# Designing an antibody against an Lrp/AsnC family regulator

The surface covered by this binder spans helices, a strand and loops of an Lrp/AsnC family transcriptional regulator from Falsirhodobacter, and it mixes charged side chains with aromatic and aliphatic ones. The binder is an antibody Fv with a heavy chain (HC) and a light chain (LC). All structures and effects on binding here are a model's predictions, plausible perhaps, but never measured.

Target sequence, possibly a single domain: MICVFVQFRCAPGKTYEVADAIYDREVVSELYSTSGEWDLMAKVYIPEGSDVGHWLSERLFDIPHIQRTLTTMTFKAF

Starting design: VH: QVQLQETGGGLVQPGASMKLSCKASGFKYDYGRMYWVRQRPGQGLEWVAWISMDIGIPDYNDKVKGRATITRDTSSNTAYLQMSSLTSEDTAVYYCARRDKGLAYWGQGTTVTVSS VL: DIVLTQTPLTLPVSPGQRATISCRASQSLAFLFGDRLQWYQQKPGQPPKLLVYWATRLASGVPARFSGSGSGTDFTLTIHPVEPEDFATYFCQQSNLKTMTFGGGTKLEIK

Structure prediction before any mutation:
């Protein structure tokens, strides 16, 4: 499994609606609200050998009211 | 034409193992969780396990942890529930289910009877 | 573990009357955009059928005589008027991201 972190910027007033939809997709392991430029942060496990961008786009990025995303790849957990 | 079909039920002896299958078809998303829920004769509903069909990460009810293994085959969109060390308390109708807000899609169930 | 307690265990009613079934949770079920409580109907020999999701939302194809209400820890399923096909067992259910639990059930019987 590959672990990635995805941050979401949501339309004003829509963060909880986006968070609810993310939960309903049943593909994230953890989801947090965050301060600053980004509204949400998700921890996601992805099958090895996957096209990460395509995998996330099919499962998460079609959710309404997502304005921007940032995916942070990981290499090794300590 | 959303469908779930369970197979693999039957009569088994105490201490034996079983393997149940749930085949899904017609779902908009093939990457959500498959749930197993059982119902003992004349009793209520009890969650047994789920598996993420895409990722393959499972979770189990504590009552079956250590005896249950849930797996999936993405090419056939099928989930499998194996249980070992069966007792009469495992006698139940076993349903698979998929969530869309609540558990909106259920199979017809497969009956497992554990008797000597 | 969240425990769901349904009352009554058995509810005798006549067709045309109102049936009220209660579900109490051991912890609040409030979540982001609503309470994560569902109601199911089950007839003998059949799988459960989803009636209500997120405490108050009617599932597709469910007649308007069914309604869900409540929030936090106290929830109610109401059937009005009761029709002959409504005699069945009703279960409440909560789910979070990992686990789910069901109430013990309420059997709606003809009076």

Binder residues carry an HC or LC label, and unlabelled residues belong to the target. Numbering runs sequentially along each chain. Each step starts from, and is compared with, the best design so far.

## Step 1

What happens with aspartate in place of HC Arg33 in CDR-H1 and lysine in place of HC Arg99 in CDR-H3?

The pair is predicted to weaken binding greatly and is dropped. HC Arg33 lies against Glu26 and hydrogen-bonds to it through the backbone, while HC Arg99 forms salt bridges with Asp24 and Glu26. The edited antibody cannot be placed reliably on the target. A new negative charge probably clashes with this acidic patch, though the edits cannot be judged separately.

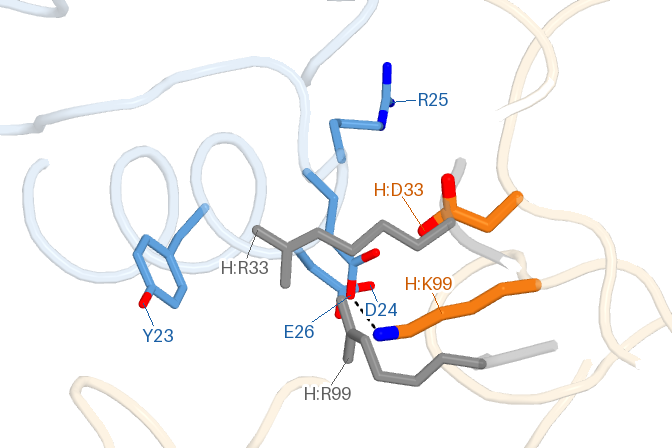
Aspartate at HC 33 and lysine at HC 99 near Asp24 and Glu26, with old side chains gray, new ones orange and target residues blue. In every panel, a dashed line is a polar contact in that particular model; the discussion ignores those that don't recur across predictions.

## Step 2

How does glutamine in place of HC Gly32, in CDR-H1, affect binding?

It is expected to enhance affinity and is carried forward. The glycine only grazes Arg25 and Glu26, whereas glutamine hydrogen-bonds to the backbone of Asp24. Amid several shifts in neighbouring contacts, HC Tyr29 meets Arg25 and HC Lys101 gains a backbone hydrogen bond to Asp24. The added polar side chain may anchor the loop.

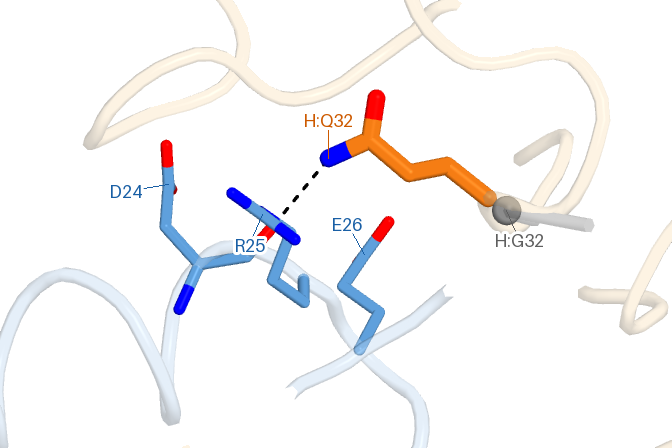
Glutamine in place of HC Gly32, with Asp24, Arg25 and Glu26.

## Step 3

What follows from tryptophan in place of HC Tyr31 in CDR-H1, together with proline in place of HC Ile55 in CDR-H2?

Predicted binding is essentially unchanged, and neither edit is kept. Tryptophan lies against Arg25, Val27 and Arg59 as tyrosine does, but lacks its hydrogen bond to Arg25. Proline retains the contact with Pro47 and adds Met1. Both may be tolerated, or their effects may cancel.

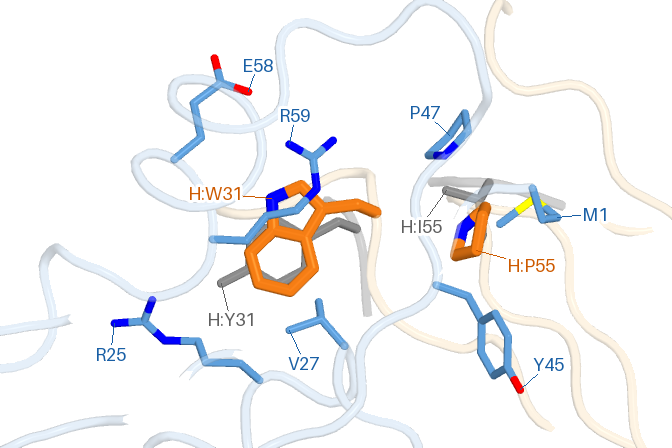
Tryptophan at HC 31 and proline at HC 55, with Met1, Arg25, Val27, Pro47 and Arg59.

## Step 4

What does phenylalanine in place of HC Tyr31 do?

The predicted effect is positive, and this becomes the best design so far. The ring still rests on Arg25, Val27 and Arg59, while the hydrogen bond to Arg25 disappears. No new contact explains the gain. Possibly a plain ring suits the valine and the arginines' hydrocarbon stems better than one whose hydroxyl must shed water.

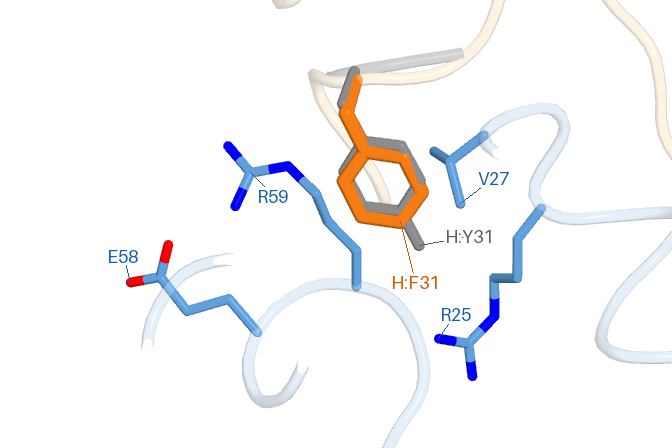
Phenylalanine in place of HC Tyr31, with Arg25, Val27 and Arg59.

## Step 5

How does the design fare with phenylalanine in place of LC Leu97, in CDR-L3?

This edit is predicted to weaken binding and is set aside. Leucine touches Tyr23, Val28, Ser29 and Glu30, and phenylalanine keeps all but Glu30. LC Ser95 loses its backbone hydrogen bond to Tyr23, although HC Arg99 gains a bond to that residue's backbone. In these surroundings, the ring may disturb the fit around Tyr23.

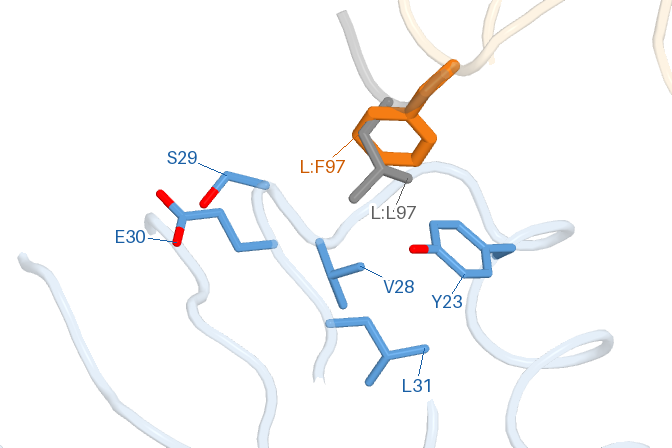
Phenylalanine in place of LC Leu97, with Tyr23, Val28, Ser29 and Glu30.

## Step 6

What is the effect of phenylalanine in place of HC Tyr29, in CDR-H1?

Affinity is expected to fall, so tyrosine stays. The ring remains against Arg25 but can no longer hydrogen-bond to it, and LC Ser95 also loses its backbone bond to Tyr23. The hydroxyl seems useful here, unlike the one at HC 31, which meets the same arginine.

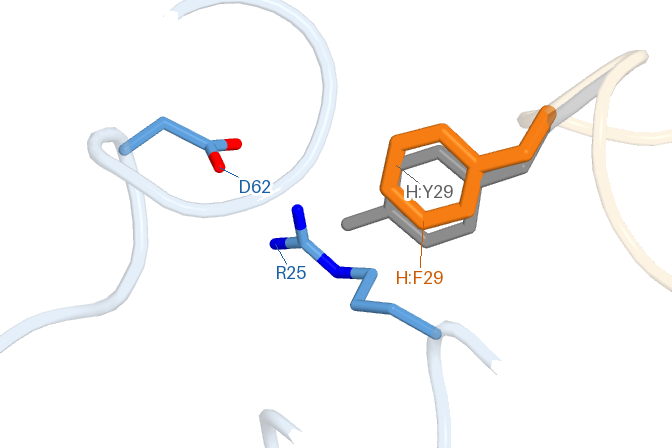
Phenylalanine in place of HC Tyr29, with Arg25 and Asp62.

## Step 7

What happens when isoleucine in place of LC Arg36, in CDR-L1, accompanies phenylalanine in place of LC Leu97?

Together they are predicted to strengthen binding, and both are carried forward. Isoleucine gives up arginine's salt bridge with Asp20 but stays against Tyr23. The phenylalanine now reaches Glu30 as well as Tyr23, Val28 and Ser29. LC Ser95 exchanges its backbone hydrogen bond to Tyr23 for a side-chain one, and HC Lys101 settles against Asp20.

Since the same phenylalanine alone is unfavorable in step 5, isoleucine makes the difference, by itself or in partnership with the ring. A compact nonpolar neighbour may suit Tyr23.

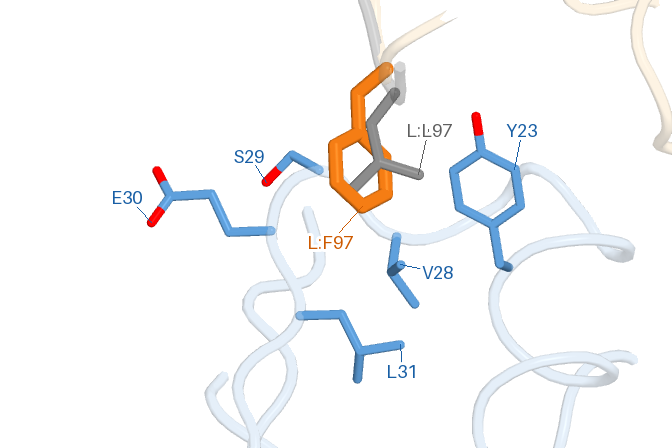
Phenylalanine in place of LC Leu97, with Tyr23 and the stretch from Val28 to Leu31.

## Step 8

What comes of asparagine in place of HC Tyr29?

The predicted effect is negative, and the edit is dropped. Tyrosine both lies against Arg25 and hydrogen-bonds to it, while the shorter asparagine hardly reaches it. HC Gln32 picks up contact with Arg25, but HC Arg99 draws back from Asp24. A polar group apparently needs sufficient reach to be useful here.

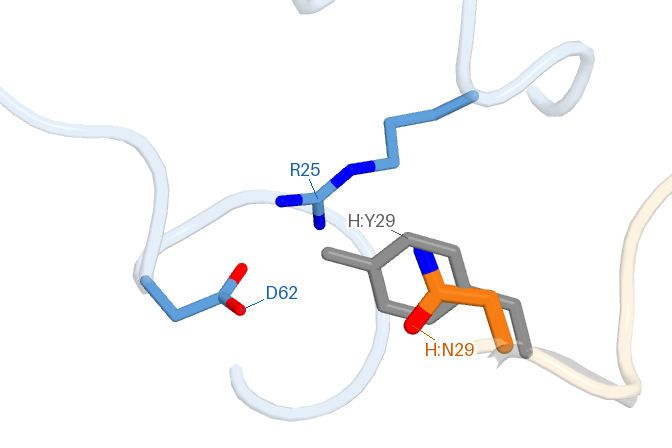
Asparagine in place of HC Tyr29, with Arg25 and Asp62.

## Step 9

How do tryptophan in place of HC Tyr29 and isoleucine in place of HC Phe31 affect the design?

They are expected to reduce affinity sharply, and neither is kept. Tryptophan finds no lasting contact, leaving Arg25 without the tyrosine's ring and hydrogen bond. Isoleucine still touches Arg25 and Arg59 but misses Val27. Either loss could contribute, as both loosen the hold of CDR-H1.

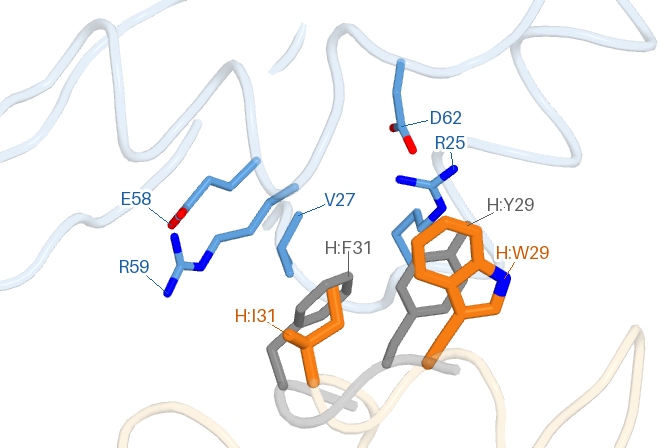
Tryptophan at HC 29 and isoleucine at HC 31, with Arg25, Val27 and Arg59.

## Step 10

What results from tryptophan in place of HC Asp54 in CDR-H2 and histidine in place of LC Trp54 in CDR-L2?

Binding is predicted to weaken greatly, so both are discarded. The new tryptophan spreads across Met1, Val27, Tyr45, Ile46, Pro47 and Trp55, but the aspartate's salt bridge with Arg59 is gone. Histidine only brushes Asp20, which LC Trp54 touches and hydrogen-bonds to. The extra nonpolar contact seems not to repay these polar losses.

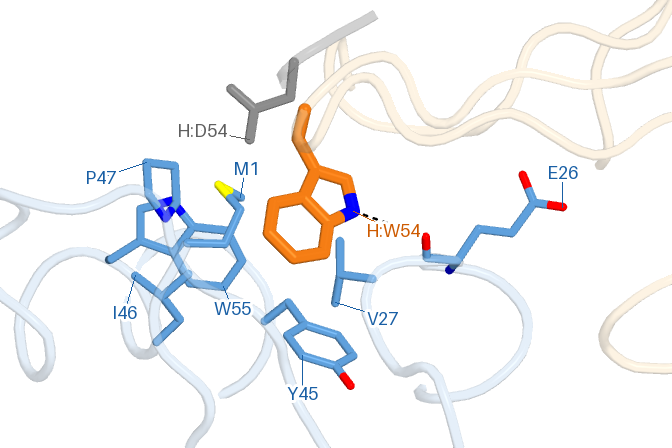
Tryptophan in place of HC Asp54, with Met1, Val27, Tyr45, Ile46, Pro47 and Trp55.

## Step 11

What does glutamate in place of HC Phe31 do?

The predicted effect is strongly negative, and phenylalanine stays. Although Arg25 and Arg59 offer opposite charges, glutamate makes no persistent contact, and the ring's contacts with them and Val27 vanish. HC Arg99 gains polar interactions, while LC Phe31 and LC Phe33 lose contacts. This site appears to prefer a flat nonpolar surface to a matching charge.

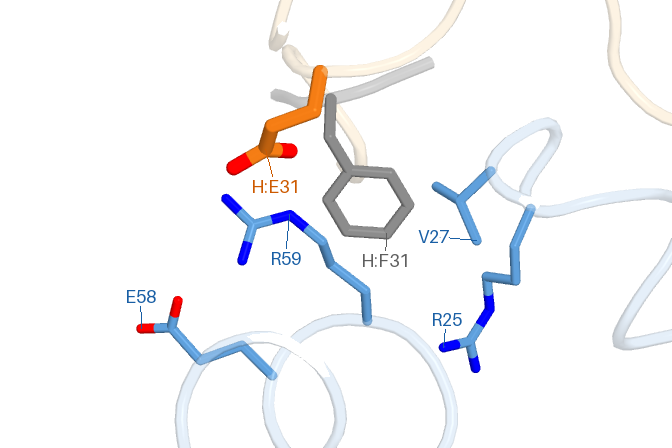
Glutamate in place of HC Phe31, with Arg25, Val27 and Arg59.

## Step 12

What happens with glycine in place of HC Arg99 and glutamine in place of LC Phe33, in CDR-L1?

A large loss of affinity is expected, and the pair is dropped. Glycine abandons the arginine's contacts with Tyr23, Asp24 and Glu26, including the Asp24 salt bridge. HC Lys101 also lets go of Asp20 and Asp24. Glutamine hydrogen-bonds to Tyr16 but loses the ring's contacts with Thr15, Ala19 and Ser33. Both regions suffer, so the blame cannot be divided.

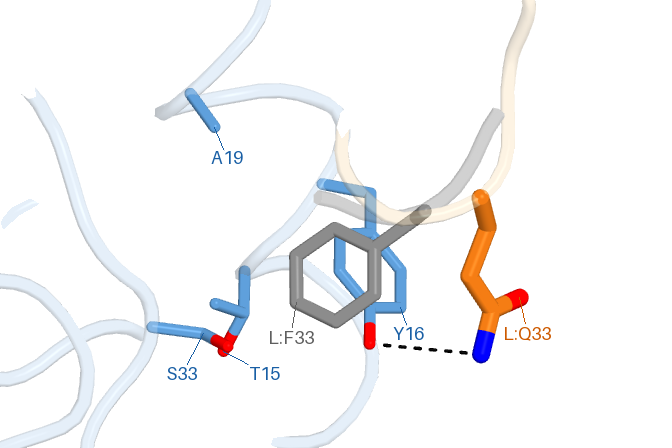
Glutamine in place of LC Phe33, with Thr15, Tyr16, Ala19 and Ser33.

## Step 13

How does the design respond to alanine in place of HC Asp54 and leucine in place of LC Phe33?

These edits are predicted to weaken binding and are not kept. Alanine cannot form the salt bridge with Arg59 and only skims the surface. Leucine retains Tyr16 but misses Thr15, Ala19 and Ser33. The lost charge pair, the smaller nonpolar footprint or both could be responsible.

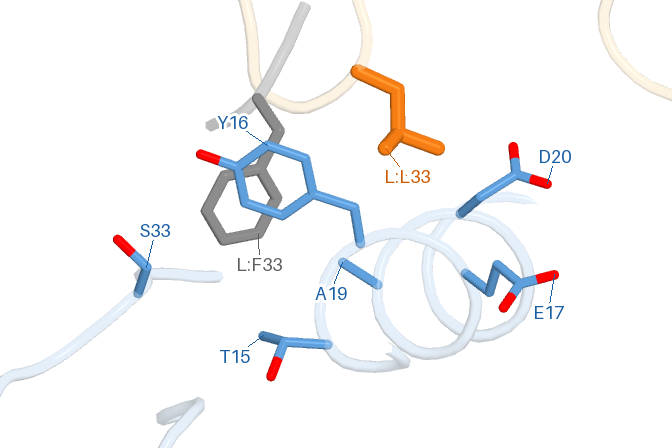
Leucine in place of LC Phe33, with Thr15, Tyr16, Ala19 and Ser33.

## Step 14

What follows from threonine in place of LC Leu32, in CDR-L1?

It is expected to reduce affinity, so leucine stays. Leucine lies along the strand at Leu31, Tyr32 and Ser33, whereas threonine reaches only Ser33. Being shorter and more polar, it probably covers the strand's hydrophobic residues poorly.

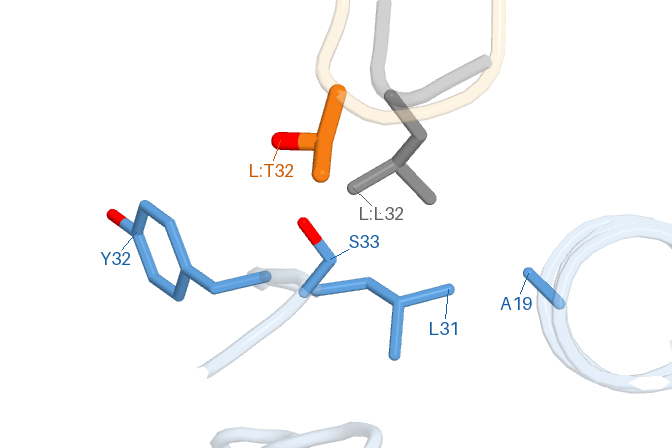
Threonine in place of LC Leu32, with Leu31, Tyr32 and Ser33.

## Step 15

What is the effect of histidine in place of HC Lys101, in CDR-H3?

No appreciable change in binding is predicted, and lysine is retained. Histidine replaces the salt bridge to Asp20 with a hydrogen bond, and the backbone bond to Asp24 persists. A hydrogen-bonding partner for Asp20 seems enough at this position, even without a full charge.

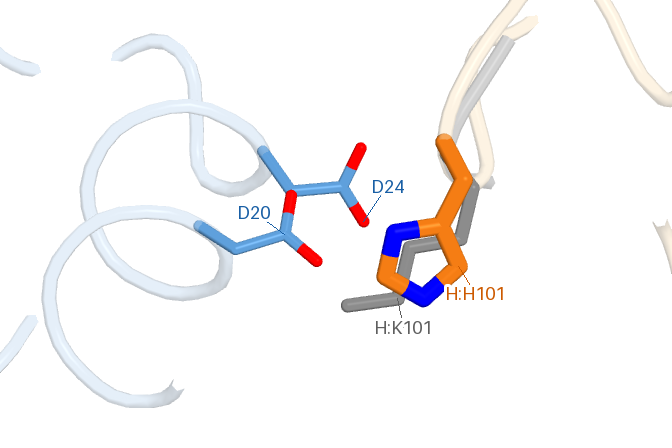
Histidine in place of HC Lys101, with Asp20 and Asp24.

## Step 16

What comes of tyrosine in place of LC Phe33 with arginine in place of LC Ser95, in CDR-L3?

The predicted effect is negative, and both are set aside. Tyrosine keeps Thr15 and Tyr16 but loses Ala19 and Ser33. Arginine preserves serine's hydrogen bonding to Tyr23, adds further contact there and forms a salt bridge with Glu26, while HC Lys101 loosens against Asp20. The gains apparently fail to offset the losses, though neither edit is tested alone.

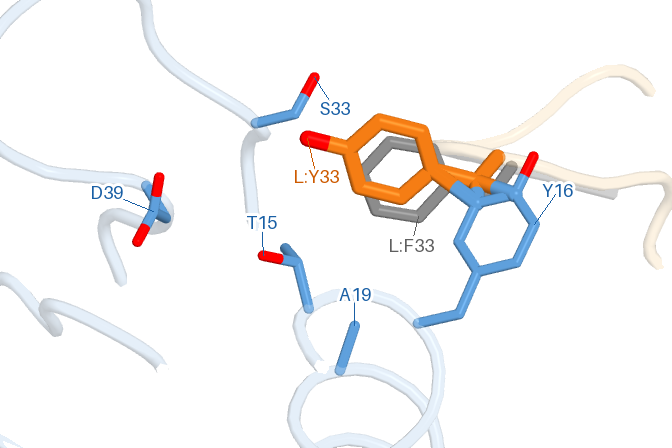
Tyrosine in place of LC Phe33, with Thr15, Tyr16, Ala19 and Ser33.

## Step 17

What happens with tyrosine in place of HC Phe31 and leucine in place of LC Phe97, both as in the starting design?

The pair is predicted to weaken binding and is dropped. Tyrosine regains its hydrogen bond to Arg25, and leucine keeps Tyr23, Ser29 and Glu30 but misses Val28. LC Ser95 loses its hydrogen bond to Tyr23 as LC Asn96 gains a backbone one. Step 4 suggests that tyrosine bears some of the cost, leaving leucine's share uncertain.

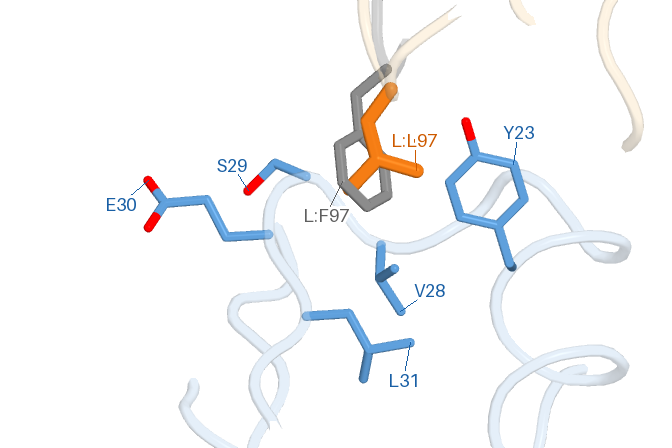
Leucine in place of LC Phe97, with Tyr23, Val28, Ser29 and Glu30.

## The best design and what the target wants

The best design overall comes from step 7 and carries HC Phe31, HC Gln32, LC Ile36 and LC Phe97. It is predicted to bind far better than the starting design, with moderate confidence in the modelled interface.

Final design: VH: QVQLQETGGGLVQPGASMKLSCKASGFKYDFQRMYWVRQRPGQGLEWVAWISMDIGIPDYNDKVKGRATITRDTSSNTAYLQMSSLTSEDTAVYYCARRDKGLAYWGQGTTVTVSS VL: DIVLTQTPLTLPVSPGQRATISCRASQSLAFLFGDILQWYQQKPGQPPKLLVYWATRLASGVPARFSGSGSGTDFTLTIHPVEPEDFATYFCQQSNFKTMTFGGGTKLEIK

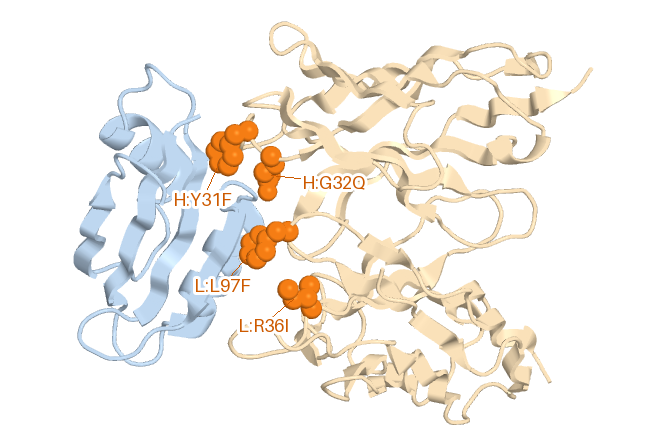
The final complex, with the target pale blue, the binder pale orange and side chains that differ from the start as orange spheres.

Along the acidic patch of Asp20, Asp24 and Glu26, the predictions favor positive charges and hydrogen-bond donors. These include glutamine at HC 32 and lysine or histidine at HC 101. HC Arg33, HC Arg99 and LC Trp54 also look worth keeping, although they are changed only in pairs of edits.

Around Arg25, Val27 and Arg59, the predictions favor tyrosine at HC 29 for its reach and hydroxyl, phenylalanine at HC 31 for its plain ring, and probably aspartate at HC 54 for its salt bridge. Around Tyr23, they favor isoleucine at LC 36 combined with phenylalanine at LC 97. The adjoining strand and helix appear to want nonpolar cover from leucine at LC 32 and, less certainly, phenylalanine at LC 33.

The predictions argue against glutamate at HC 31, a short polar side chain at HC 29 or LC 32, and probably any loss of the arginines facing the acidic patch. They also warn against choosing an edit merely because it adds a hydrogen bond, a salt bridge or a broader contact, since what it displaces may matter more.